# A helical minibinder on an archaeal HPr domain-containing protein

The starting design was a 67-residue minibinder that laid its second and third helices across strands and loops of its target, an HPr domain-containing protein from Archaea.

Target sequence: MAISVRLCSGRTSFEVTTGIKIDLIKASGKLKAKVATRHILLLNYMGVDVSMYPSGRMLIKAQNEESSLKIAGYLLDELGLAEPPKT

Starting design: NSEEEFLMMVGKMSRRELRRLYEYLKLVRRVIREKWDFFTREEKREVRKFMKELEREIEILEEILGV

Backbone model:
């Protein structure tokens, strides 16, 4: 899994590119979402606003890059999409 | 045929349910507009089709609700 992160316009969102395509309808069955369509998922996860795209891109309104990467990882894990870490 | 399915669905709904649907569809439209630039080109192609249908559904609800 190749993840990159950058700060987006508005200074309050980080774009995390996971490279893992996500079935947003299936994801909406596992996550509580404010908006759930096959094109975008909008949710508040652990107090953090997240927008999730079918491409696996996430916009995460966390305080920094590190928190954004952790939240993206937790979300992928909840969806059964994360690979286990190397031992 | 998508519009026909929508008309059949809303025809079975109470006015309260229609108002909730209307507010939700407006929220969906707003979210997609705000986050448009982060869709890929391939995604935008499908989202444009979805948005056209969404706009029509909102128009129908506005007429039914008198807004």

Binder helix 2 met the target through Tyr24, Leu27, Val28, Val31, Lys35 and Phe38, the following loop through Phe39, and helix 3 through Glu43, Val47 and Phe50. All structures and binding effects were computed, not measured. Each step made substitutions in the template, the best binder so far, and only improvements were carried forward.

## The end of helix 2 and the turn into helix 3

Step 1 changed lysine 35 to asparagine and glutamate 43 to leucine. With both in place, the binder was predicted to underperform the template by far. Lys35 had hydrogen-bonded to target Ser51 and Glu43 to target Ser55. The variant could not be placed reliably, so its contacts were unknown.

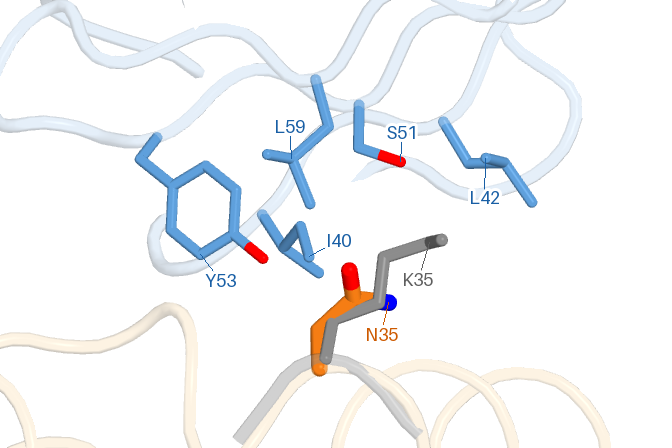
Lysine 35 to asparagine, overlaid on the earlier pose near target Ile40, Ser51 and Tyr53, with the old side chain gray, the new one orange and target residues blue. The close-ups each come from a single predicted structure, whose polar contacts are dashed; the text follows the consensus of the predictions, so the two can differ.

Step 2 tried lysine 35 to asparagine alone, and the computed effect on binding was a reduction. Asn35 still lay against target Ile40 and hydrogen-bonded to target Tyr53, but the bond to target Ser51 was gone, perhaps beyond the shorter side chain's reach.

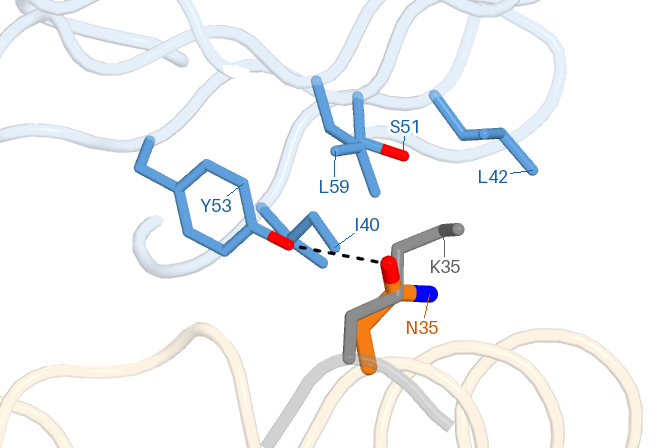
Lysine 35 to asparagine, beside target Ile40, Ser51 and Tyr53.

Introduced in step 3, phenylalanine 38 to serine improved the predicted affinity and entered the template. The ring had covered target Cys8, Glu15, Tyr53, Arg57 and Leu59. Serine kept the backbone hydrogen bond to target Arg57 and added a bond to target Tyr53, while binder Glu43 gained a salt bridge with that arginine. These polar pairings apparently outweighed the lost packing.

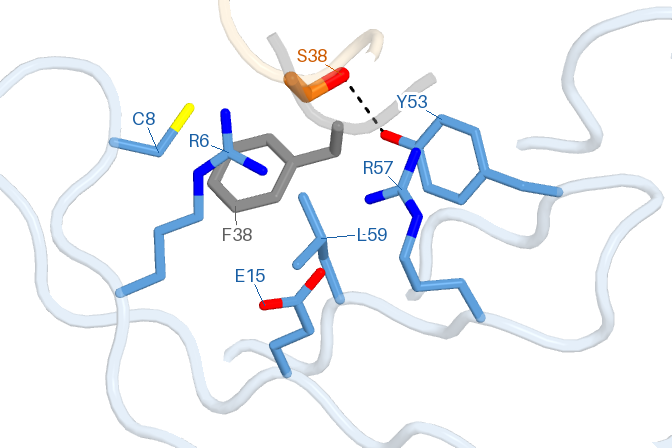
Phenylalanine 38 to serine, among target Tyr53, Arg57 and Leu59.

With isoleucine 32 to threonine and phenylalanine 39 to leucine, the step 4 binder was modelled to fall far below the template. Binder position 32 only grazed target Ile40 with either residue. Phe39 had nestled against target His39, Ile40 and Tyr53, whereas leucine reached only the tyrosine, making the lost ring the likelier cause.

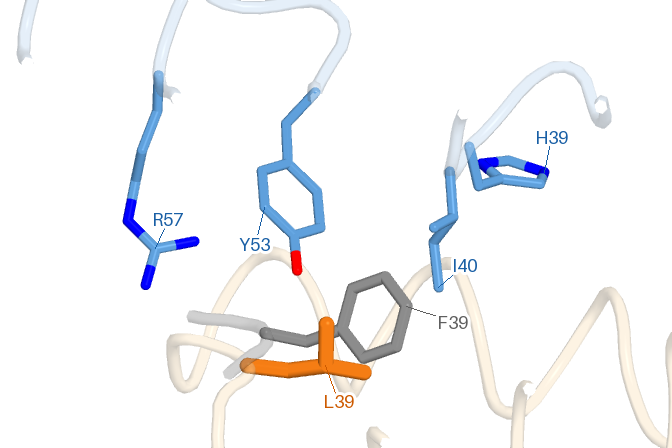
Phenylalanine 39 to leucine, facing target His39, Ile40 and Tyr53.

In step 5, the predicted effect of lysine 35 to glutamate with aspartate 37 to leucine was a large reduction in binding. Glu35 turned a like-charge approach to target Lys61 into a salt bridge, but let go of target Ile40 and Ser51. Leu37 retained the backbone bond to target Arg6, while binder Ser38 lost its bond to target Tyr53. The new charge pair did not appear to repay these losses.

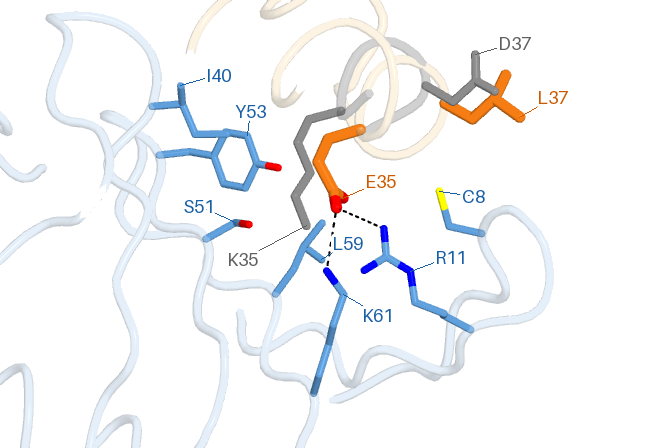
Lysine 35 to glutamate and aspartate 37 to leucine, with target Ile40, Ser51, Tyr53 and Lys61.

Step 6 introduced lysine 26 to leucine and serine 38 to phenylalanine, which compromised the computed affinity. Binder position 26 made no lasting contact either way. The restored ring leaned on target Tyr53 and Leu59, and the salt bridge from binder Glu43 to target Arg57 disappeared, much like step 3 in reverse.

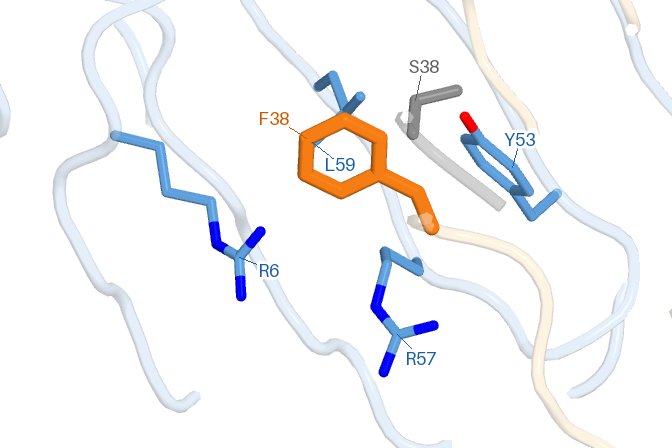
Serine 38 to phenylalanine, near target Tyr53, Arg57 and Leu59.

## Aromatic and charged side chains along the interface

With tyrosine 24 to phenylalanine in step 7, the binder was expected to trail the template by a wide margin. Tyr24 had rested on target Val35 and hydrogen-bonded to the backbone of target Ala36. Phenylalanine merely brushed that alanine, suggesting that the hydroxyl had held the ring in place.

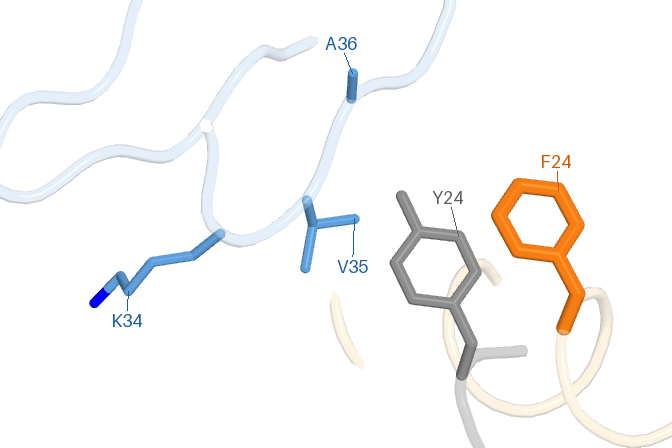
Tyrosine 24 to phenylalanine, alongside target Lys34, Val35 and Ala36.

Step 8 paired glutamate 34 to threonine with phenylalanine 39 to leucine, and the modelled effect was a steep drop in binding. Thr34 gained a backbone bond to target Arg11, where glutamate had made no stable contact. Leu39 again lost target His39 and Ile40, and binder Ser38 lost its bond to target Tyr53. The repetition pointed to leucine, although it was never tested alone.

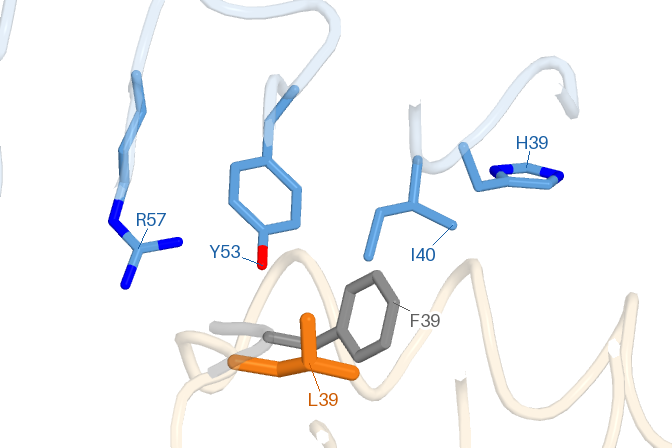
Phenylalanine 39 to leucine, with target His39, Ile40, Tyr53 and Arg57.

Made alone in step 9, glutamate 43 to glutamine severely compromised the predicted affinity. No dependable pose emerged. Glutamine has nearly the shape of glutamate without its charge, so the salt bridge to target Arg57 was probably what mattered.

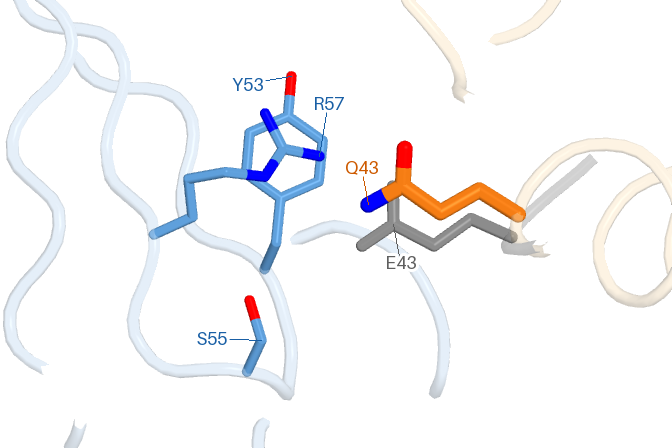
Glutamate 43 to glutamine, overlaid on the earlier pose near target Tyr53, Ser55 and Arg57.

Carrying phenylalanine 39 to tyrosine and glutamate 43 to serine, the step 10 binder was predicted to do far worse than the template. Its placement was uncertain, as with every replacement of Glu43. Losing the charge opposite target Arg57 could have sufficed, so the effect of Tyr39 remained open.

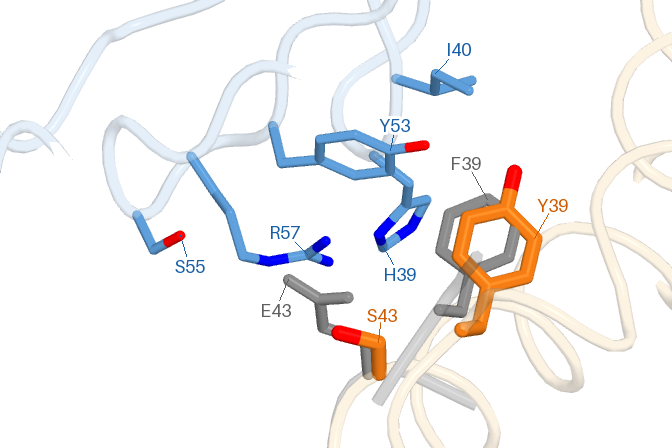
Phenylalanine 39 to tyrosine and glutamate 43 to serine, overlaid on the earlier pose by target His39, Tyr53 and Arg57.

Step 11 retried lysine 35 to asparagine, now alongside binder Ser38, and the computed effect was a large reduction in binding. Asn35 hydrogen-bonded to target Lys61 instead of engaging target Ile40 and Ser51. As in step 5, this shift coincided with loss of the bond from binder Ser38 to target Tyr53.

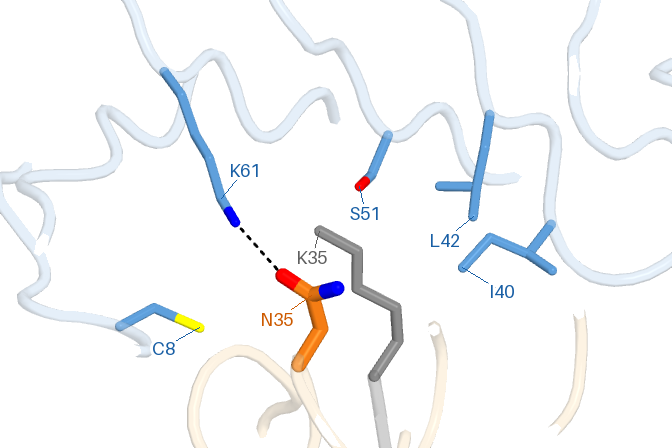
Lysine 35 to asparagine, among target Ile40, Ser51 and Lys61.

## The binding faces of helices 2 and 3

Introduced together in step 12, valine 31 to alanine and phenylalanine 50 to tyrosine improved the modelled affinity, and both joined the template. Ala31 only skimmed target Val35 and Leu42, which valine had pressed against. Tyr50 sat on target Thr37 and His39 just as phenylalanine had. These contacts did not explain the gain, and neither substitution could be credited alone.

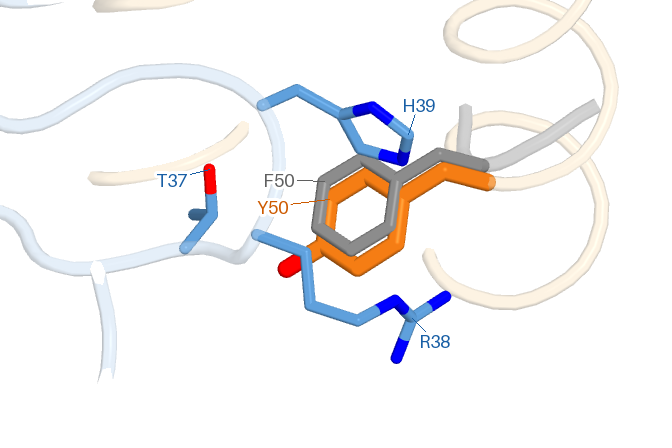
Phenylalanine 50 to tyrosine, against target Thr37, Arg38 and His39.

With serine 38 to phenylalanine and tyrosine 50 to phenylalanine in step 13, the binder was predicted to underperform the template greatly. Binder position 50 kept its partners. Phe38 spread over target Cys8, Glu15, Tyr53 and Leu59 but lacked serine's hydrogen bond to the tyrosine. Broader packing again accompanied a poorer result, though either reversal could have contributed.

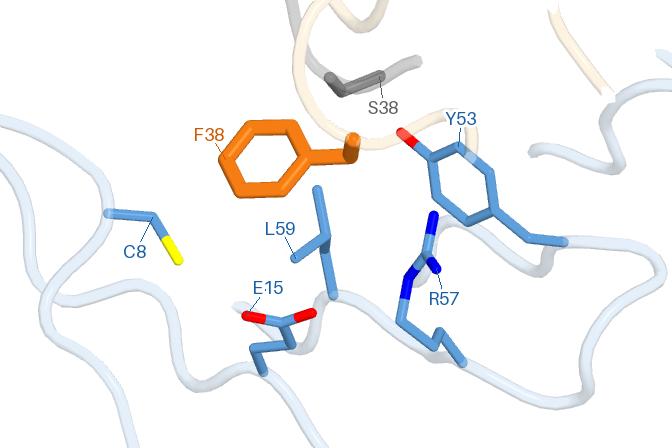
Serine 38 to phenylalanine, with target Cys8, Glu15, Tyr53 and Leu59.

In step 14, the expected effect of tyrosine 24 to histidine was a reduction in binding. The bond to the backbone of target Ala36 vanished, and His24 found no steady partner. Histidine can donate a hydrogen bond, but was probably too short here.

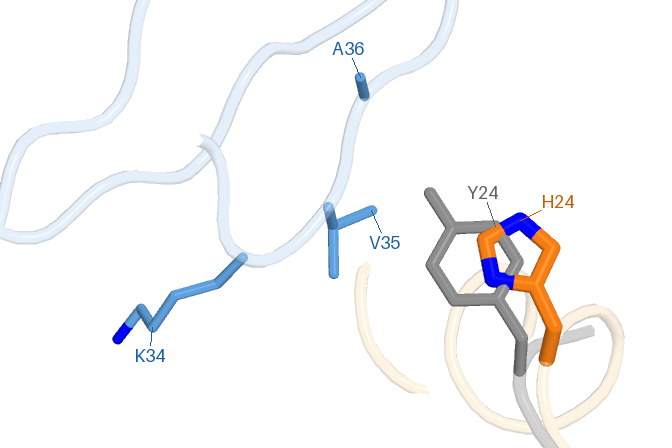
Tyrosine 24 to histidine, beside target Lys34, Val35 and Ala36.

Serine 38 to asparagine, in step 15, gave a much lower predicted affinity. Asn38 kept the backbone bond to target Arg57 but exchanged target Tyr53 for Leu59, and binder Lys35 lost its bond to target Ser51. Polarity alone seemed insufficient without serine's size and geometry.

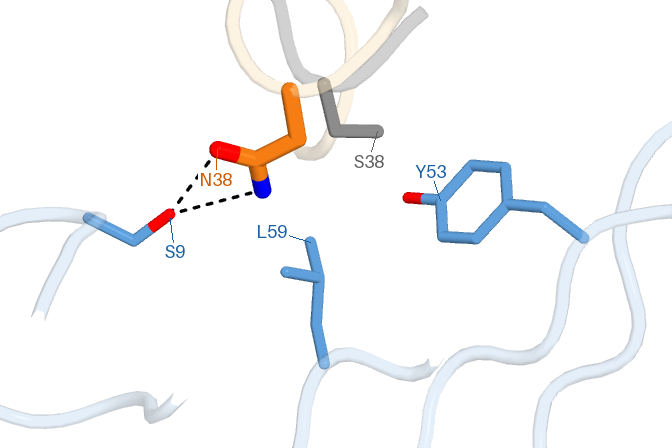
Serine 38 to asparagine, near target Ser9, Tyr53 and Leu59.

With leucine 27 to glutamate and serine 38 to aspartate, the step 16 binder was computed to lag far behind the template. The charged Glu27 scarcely reached target Val35, leucine's hydrophobic partner. Asp38 formed a salt bridge with target Arg6 but, like asparagine, left target Tyr53 for Leu59. Either loss could have been responsible.

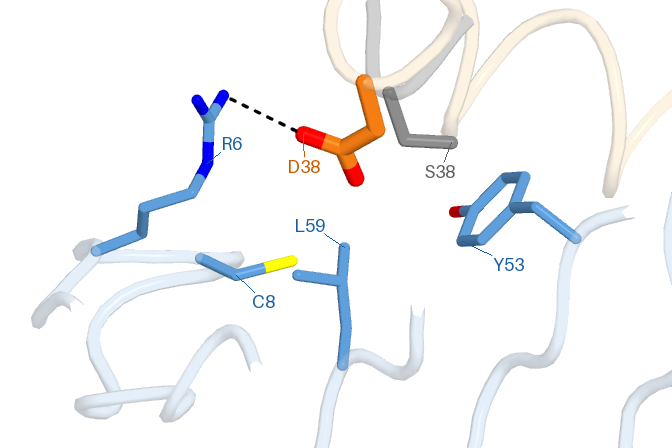
Serine 38 to aspartate, among target Arg6, Tyr53 and Leu59.

Step 17 combined valine 28 to glycine with lysine 35 to asparagine. The predicted effect on binding was an improvement, and both were kept. Gly28 made only glancing contact with target Val35, where valine had packed, and Asn35 held target Ile40 without lysine's bond to target Ser51 or its charge near target Lys61. Binder Ile32 now met target Thr37, while target Arg38 gained packing from binder Tyr50 and a salt bridge from binder Glu53. Since Asn35 alone had twice been unfavorable, the smaller residues at binder positions 28 and 31 may have let the helices settle differently.

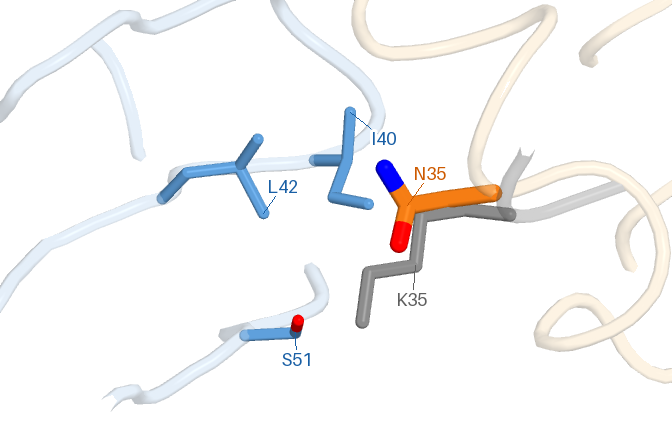
Lysine 35 to asparagine, next to target Ile40, Leu42 and Ser51.

## What the target's surface favored

The design from step 17 was the best overall, with a confidently modelled interface and predicted binding far better than at the start. It carried Gly28, Ala31, Asn35, Ser38 and Tyr50.

Final design: NSEEEFLMMVGKMSRRELRRLYEYLKLGRRAIRENWDSFTREEKREVRKYMKELEREIEILEEILGV

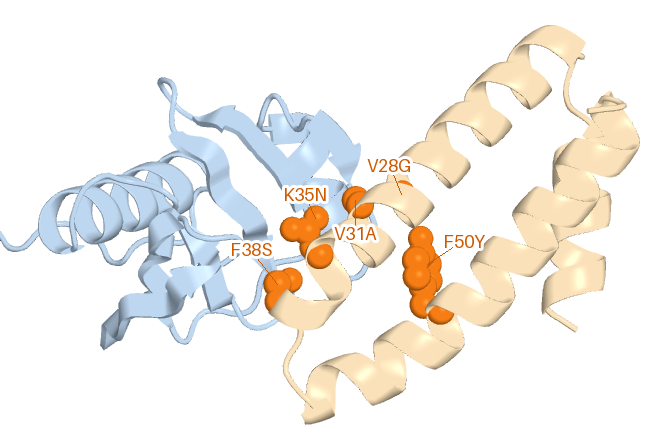
The whole final complex, with the target pale blue, the binder pale orange and side chains that differ from the start as orange spheres.

The predictions favored a tyrosine at binder position 24 to reach the backbone of target Ala36, a serine at 38 to hydrogen-bond with target Tyr53, and a glutamate at 43 to pair with target Arg57. Paired substitutions also supported a phenylalanine at 39, spanning target His39, Ile40 and Tyr53. In the best design, binder Ile32, Val47, Tyr50 and Glu53 held the target loop from Thr37 to His39.

Small residues at binder positions 28 and 31, tyrosine at 50 and asparagine at 35 were favored only in combinations, and every template kept position 35 against target Ile40. The predictions argued against removing the hydroxyl at 24, enlarging 38, putting leucine at 39 or neutralizing 43, and against accepting a new salt bridge at the expense of the contacts with target Ile40 and Tyr53.